The target is a polyketide cyclase / dehydrase and lipid transport protein from Alphaproteobacteria.

Target sequence: MAEVVVTQVVNAPLADLWHSWDNYDEIYRFNPVINQSPLLPGSAQTGIGAERICKHVDGKTYLKERIIGYQPQELIVVDIFDANIPLKKAIVTLDFKAMKDGRSRVTMRIGFTPKFGPLGWFMTPLIKSQFRKGLTELLSANATFVEKGVETHPKAAA

Starting minibinder: MSREGAIALVKFMIRLMLEHREDWVEYFEEIVDDAARRRGIYLTPAEIRAYAEQAYNGFLAGLYRTLRKLES

Folding the sequences together gives this model.
């Protein structure tokens, strides 16, 4: 299983950083490549078992995601359990820490297994590079959203 | 797979490695670092990089050798 890890310092209290991720159906507000993220029917708002579908701005790619680990203000673990991307499995871990200076820190890990056997293995460096770029952009946009309220995909009117 | 298909695949792999050299070298760095840790061997970052570049060059050279065989 391959892994990418990115960390972002956020100039805001831990509770504010946490809340931005705990609003589980609202990741579209700061994720540059996801423009819709509604809860699946019957889902809780957050916590273990909450499920959402993230729809990519390309109009074709989707990821259905479920929280499988949850410790308030410390940890969210997300299983990408149904998606039309070329991966056998993908697990996202979000780890949150308060810093001594009043800022906070989020660390995002994605662990994944490529499809397609030996070709998938060969493609791993490119997949990791794309994940690193994407996660870096996501965490930077999240920081801006938490610090300044700036959204990449503003909430639809009404 | 046809001979022409195999040539195209190897050329594609070579192109990807050349265009994304740093991504491939960093991946080899992870492999070298992991192998050293499993054996209790400490490598400096410079040593890890040097071994990774050797692995990158070796893999790429292997692809060129394969291409020459397919085209001969």
């Amino acid at each position: 299983m391959a892994e990418v890890v990115v960390t972002q310092v956020v100039n805001a209290p831990l509770a504010d950083l946490w809340h931005s991720w705990d609003n589980y159906d609202e990741i579209y507000r700061f994720n540059p490549v996801i423009n819709q993220s509604p809860l699946l029917p019957g889902s809780a708002q957050t916590g273990i078992g909450a499920e959402r579908i993230c729809k990519h701005v390309d109009g074709k790619t989707y990821l259905k995601e479920r929280i499988i680990g949850y410790q308030p203000q410390e940890l969210i673990v997300v299983d990408i359990f149904d998606a039309n991307i070329p991966l056998k499995k993908a697990i996202v871990t979000l780890d949150f820490k308060a810093m001594k200076d009043g800022r906070s820190r989020v660390t995002m890990r994605i662990g994944f297994t490529p499809k397609f056997g030996p070709l998938g293995w060969f493609m791993t460096p490119l997949i990791k590079s794309q994940f690193r770029k994407g996660l870096t952009e996501l965490l930077s946009a999240n920081a801006t959203f938490v610090e300044k309220g700036v959204e990449t995909h503003p909430k639809a009117a009404a | 797979m046809s001979r022409e298909g195999a040539i195209a695949l190897v050329k594609f792999m070579i192109r990807l490695m050349l265009e994304h050299r740093e991504d491939w070298v960093e991946y080899f760095e992870e492999i070298v670092d992991d192998a050293a840790r499993r054996r209790g061997i400490y490598l400096t970052p410079a040593e890890i990089r040097a071994y990774a570049e050797q692995a990158y060059n070796g893999f790429l050279a292997g692809l060129y050798r394969t291409l020459r065989k397919l085209e001969s």

Every structure and binding effect described here is a computer prediction, not a measurement.

The first variant combines M17L and Y27W, with the starting design as the template. The binder's Met17, in helix 1, rests against target Phe122, while Tyr27, in helix 2, hydrogen-bonds to target Trp121 and touches it, Thr124 and Pro125. The predicted binding outlook is negative. The variant cannot be placed reliably on the target. A branched leucine or a bulky tryptophan may fit poorly, but the blame cannot be divided between them.

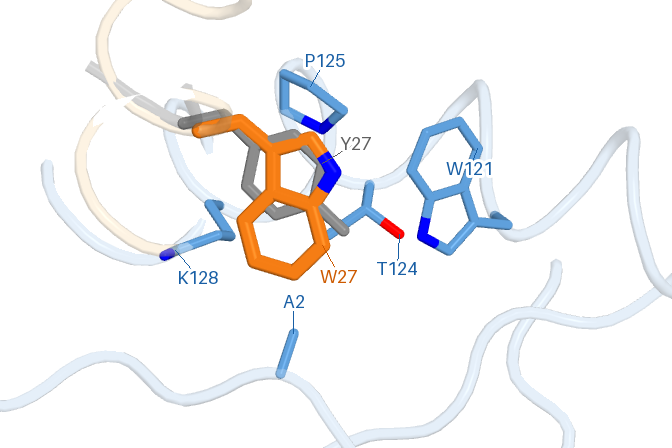
Y27W near target Trp121, Thr124, Pro125 and Lys128, with the old side chain gray, the new one orange and target residues blue. Only one of the repeated predictions is pictured each time, with dashes for its possible hydrogen bonds; the text counts only contacts that most of the models share.

R39K changes a helix 2 arginine that has no lasting contact with the target. By the model's reckoning, this variant is about as good a binder as the template, which stays in place. Lys39 does not engage the target either, and exchanging positive side chains outside the interface probably changes little.

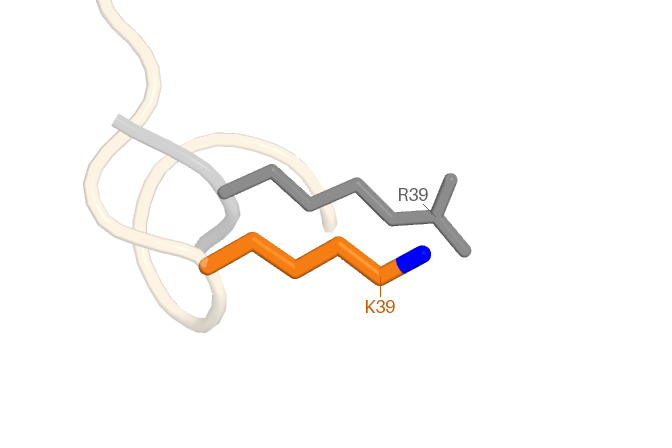
R39K, with no target residue near enough to draw.

W24L replaces the helix 2 tryptophan lying against target Phe122 and Pro125. The variant is dropped, as it is predicted to bind worse. No dependable bound arrangement emerges, perhaps because leucine cannot cover the surface that the broad indole ring did.

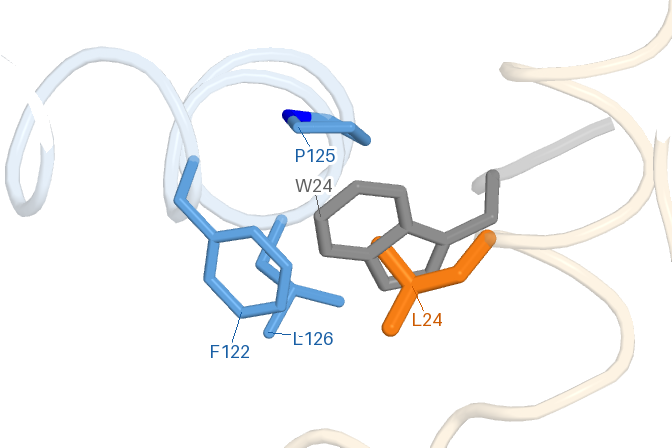
W24L beside target Phe122, Pro125 and Leu126.

F59M alters the helix 3 phenylalanine that meets target Trp121 and Phe122. What it does to predicted binding is leave it much as it is, so the template stands. Met59 reaches only Phe122, suggesting that this position's contact with Trp121 is dispensable here.

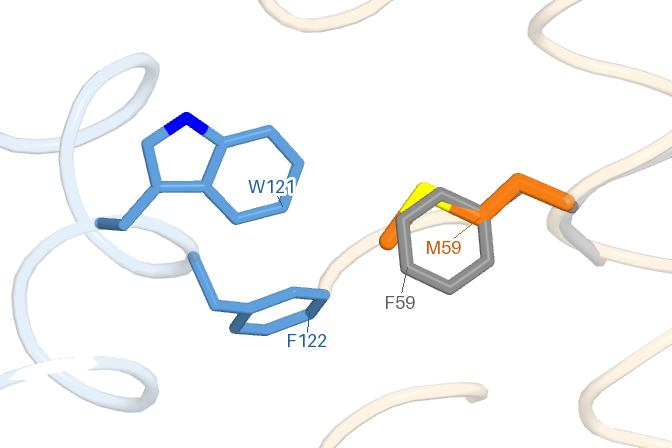
F59M beside target Trp121 and Phe122.

F59V puts a small valine in place of the same ring next to target Trp121 and Phe122. The binder's modelled hold is neither appreciably tighter nor looser, and the template keeps Phe59. Val59 has no consistent target contact at all, so this position seems to contribute little.

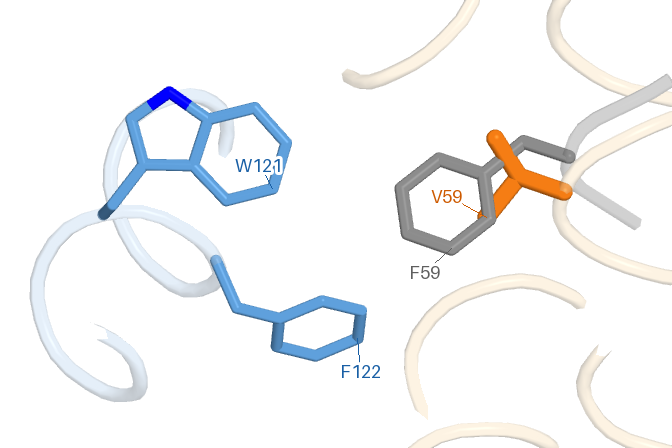
F59V beside target Trp121 and Phe122.

M17F introduces a ring where the binder's methionine touches target Phe122. The computed outlook for binding is negative, and Met17 stays. The variant's placement is too uncertain to read contacts from. Two aromatic rings can pack well together, but this spot may need a slender, flexible chain.

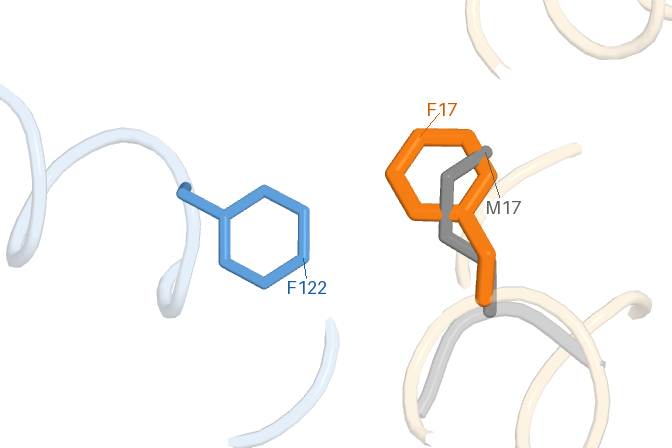
M17F overlaid on the template's pose, beside target Phe122.

D23L replaces a helix 2 aspartate that touches target Pro125 and Ser129 and hydrogen-bonds to the serine. By the model's reckoning, the variant is a stronger binder, and it becomes the template. Leu23 lies against Ser129 without that bond, while the binder's Trp24 gains a hydrogen bond to the backbone of target Phe122. Partly burying a charge is costly, so leucine may suit this largely nonpolar patch better and let its neighbor settle.

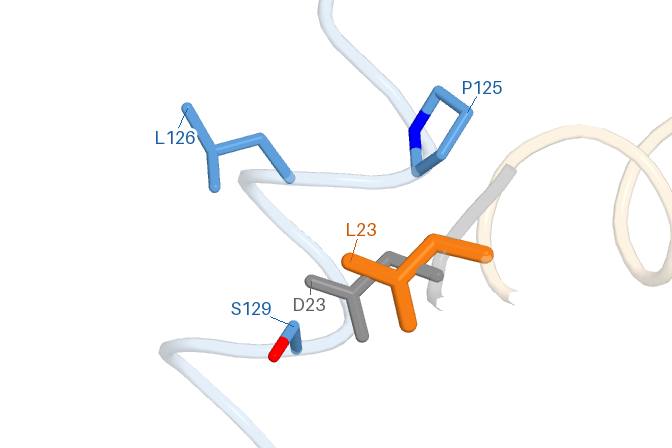
D23L beside target Pro125, Leu126 and Ser129.

M13H and W24I come together. Met13, in binder helix 1, touches target Phe122, while Trp24 bonds to that residue's backbone and covers both it and Pro125. This variant is dropped, with far worse predicted binding and no trustworthy docked position. Isoleucine's side chain cannot supply the hydrogen bond, and histidine brings polarity to a greasy contact, so either or both could be responsible.

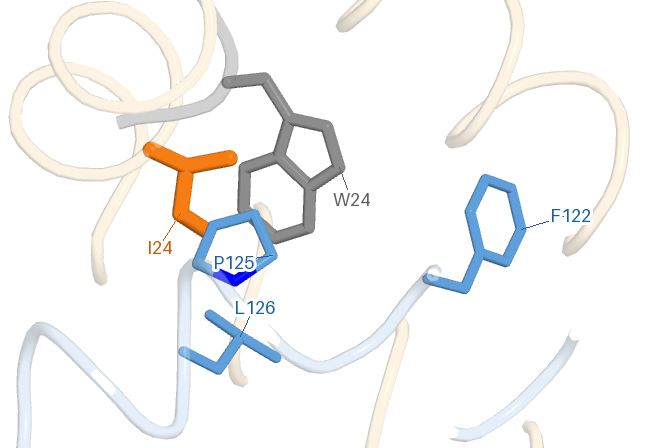
W24I beside target Phe122, Pro125 and Leu126.

Y27F removes the hydroxyl from the binder tyrosine that hydrogen-bonds to target Trp121 and lies across Trp121, Thr124 and Pro125. What this does to predicted binding is strengthen it, and Phe27 joins Leu23 in the template. The ring keeps the same neighbors without the hydrogen bond. Packing appears to be what matters, and the bond may not have repaid the cost of taking the hydroxyl out of water.

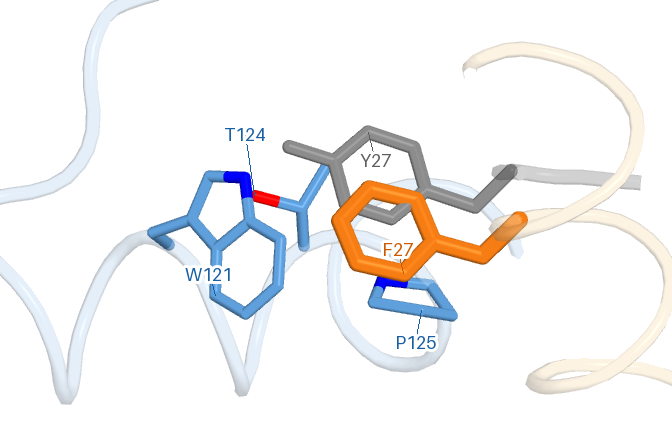
Y27F beside target Trp121, Thr124 and Pro125.

F12Y and M17W both enlarge helix 1 residues: Phe12 only grazes target Met123, and Met17 contacts target Phe122. The modelled hold becomes far looser, and neither mutation is kept. The complex is too uncertain to interpret. Crowding by Trp17 would agree with the M17F result, although Tyr12 may also contribute.

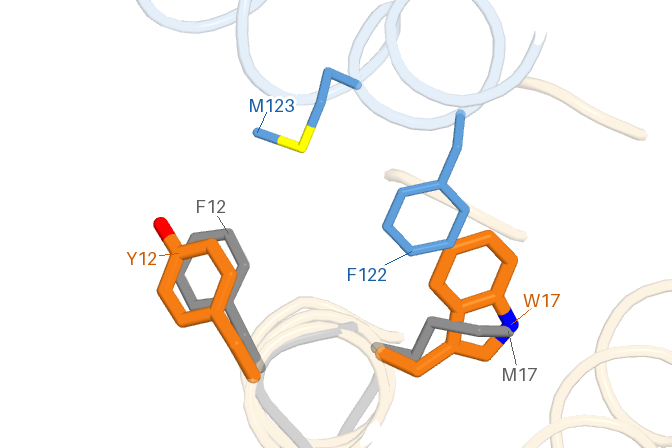
F12Y and M17W overlaid on the template's pose, beside target Phe122 and Met123.

L16N swaps the helix 1 leucine nestled against target Met123 and Leu126 for asparagine. The predicted binding outlook is strongly negative, so the template retains leucine. The variant finds no convincing position on the target. A short, polar amide probably makes a poor partner for these hydrophobic side chains.

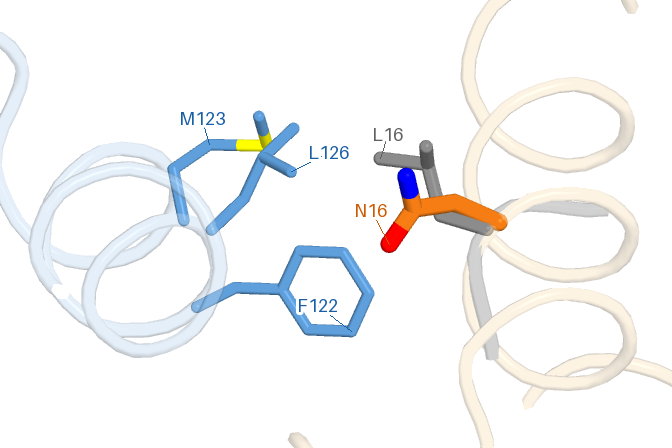
L16N overlaid on the template's pose, beside target Phe122, Met123 and Leu126.

D33E lengthens a helix 2 aspartate that makes no persistent target contact. The model rates the variant about level with the template, and it is not adopted. Glu33 also stays out of the interface and carries the same charge, which likely explains the indifference.

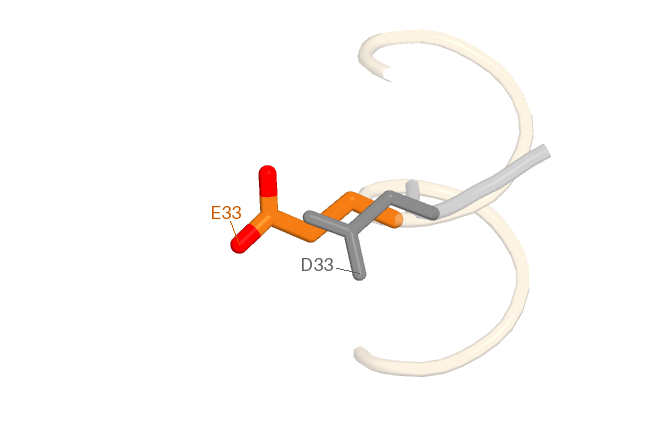
D33E, with no target residue close enough to show.

T66A trims a helix 3 threonine that has no regular partner on the target. The prediction is no real gain and no real loss, leaving the template unchanged. Ala66 has no partner either, and the helix presumably accommodates it easily.

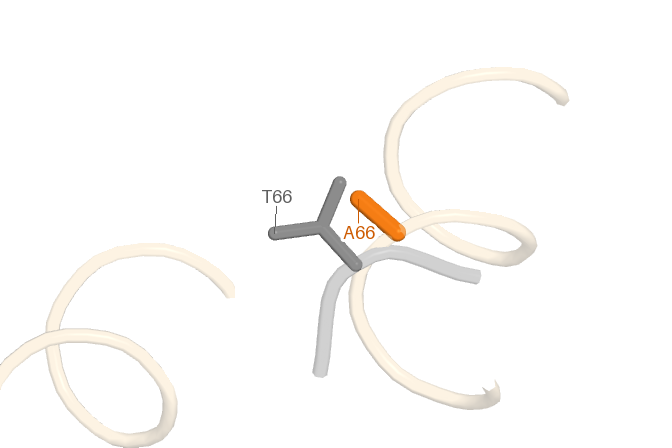
T66A, with no target residue within drawing range.

W24Y is paired with R39K. In the current template, Trp24 bonds to the backbone of target Phe122 and touches Phe122, Pro125 and Leu126, while Arg39 lies outside the interface. The pair strengthens predicted binding, and both mutations enter the template.

Tyr24 preserves the tryptophan's contacts, including the hydrogen bond, and Lys39 remains unengaged. Binder Leu16 gains contact with target Phe122, and binder His20 with target Leu126, while binder Leu9 and Leu23 lose contacts they had in the preceding template with target Leu119 and Pro125, respectively. Because R39K alone was neutral in the starting design, Tyr24 is the likelier cause, its smaller ring perhaps letting the helices seat better.

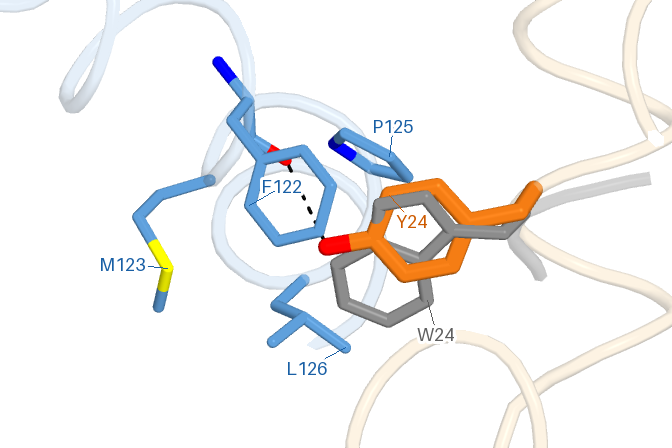
W24Y beside target Phe122, Met123, Pro125 and Leu126.

M13I and F27Y change the binder methionine touching target Phe122 and the ring lying over target Trp121, Thr124 and Pro125. The computed hold is far looser, and the template stands. Ile13 still meets Phe122, and Tyr27 keeps the ring's contacts while hydrogen-bonding to Trp121, including its backbone. Binder Phe59, however, loses Trp121 and Phe122, though F59V suggests that this alone explains little. Undoing Y27F probably hurts, and the branched isoleucine may add strain, but the contacts do not account for so large a loss.

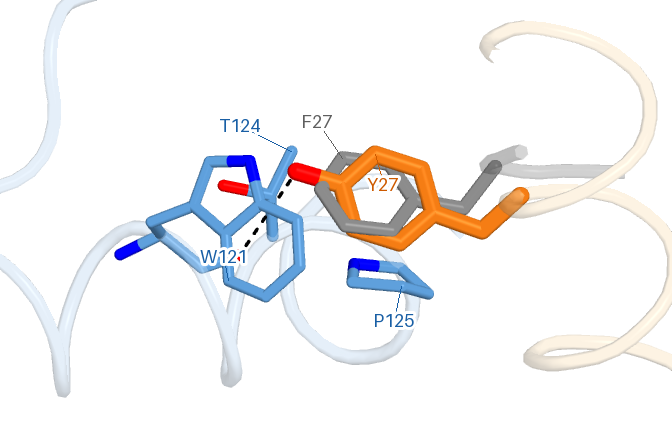
F27Y beside target Trp121, Thr124 and Pro125.

L16K places lysine where the binder's leucine contacts target Phe122, Met123 and Leu126. The predicted binding outlook is about neutral, so Leu16 remains. Lys16 keeps Phe122 and Leu126, and binder Phe12 picks up Met123. Unlike asparagine, lysine has a long hydrocarbon stem, which may stand in for leucine while its charge points toward water.

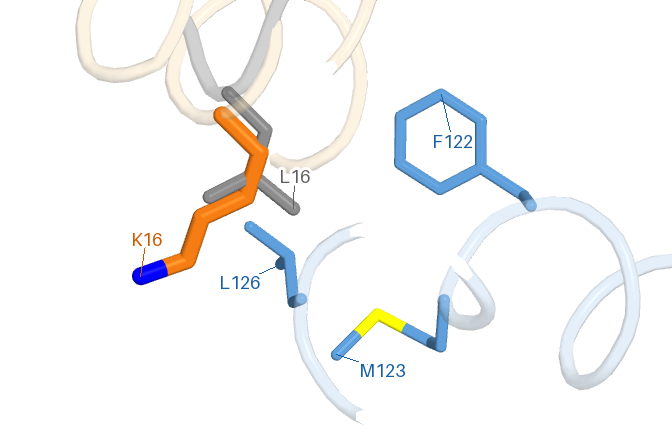
L16K beside target Phe122, Met123 and Leu126.

The best design overall carries D23L, W24Y, Y27F and R39K. It is predicted to bind far better than the starting design, with a confidently modelled interface.

Final sequence: MSREGAIALVKFMIRLMLEHRELYVEFFEEIVDDAARRKGIYLTPAEIRAYAEQAYNGFLAGLYRTLRKLES

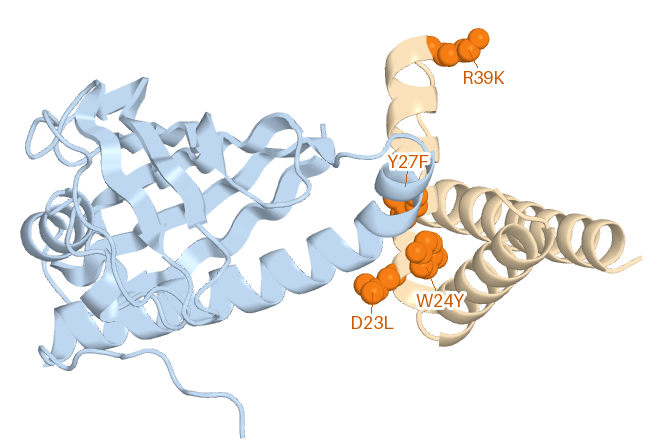
The whole final complex, with the target pale blue, the binder pale orange and side chains that differ from the start as orange spheres.

For this target, the predictions favor a mostly nonpolar binder face covering the helical stretch from Trp121 to Ser129. On binder helix 2, they favor leucine over aspartate at position 23, against target Ser129, and phenylalanine at 27, against target Trp121, Thr124 and Pro125. Position 24 does best with an aromatic side chain that can hydrogen-bond to the backbone of target Phe122, tyrosine in the best design.

On binder helix 1, they favor keeping flexible methionines at 13 and 17 against target Phe122, although position 13 was never changed alone. Position 16 appears to need enough hydrocarbon to reach target Leu126. Binder His20 on target Leu126, binder Ile31 on target Trp121 and a salt bridge from binder Glu30 to target Lys128 also belong to the interface, but their importance is untested. Binder position 59 tolerates smaller side chains, and the modest changes at 33, 39 and 66 make little difference alone.

The predictions argue against large rings at binder position 17, a short polar residue at 16, aliphatic replacements at 24 and restoring the hydroxyl at 27. On this surface, they favor well-fitted nonpolar packing over simply adding hydrogen bonds.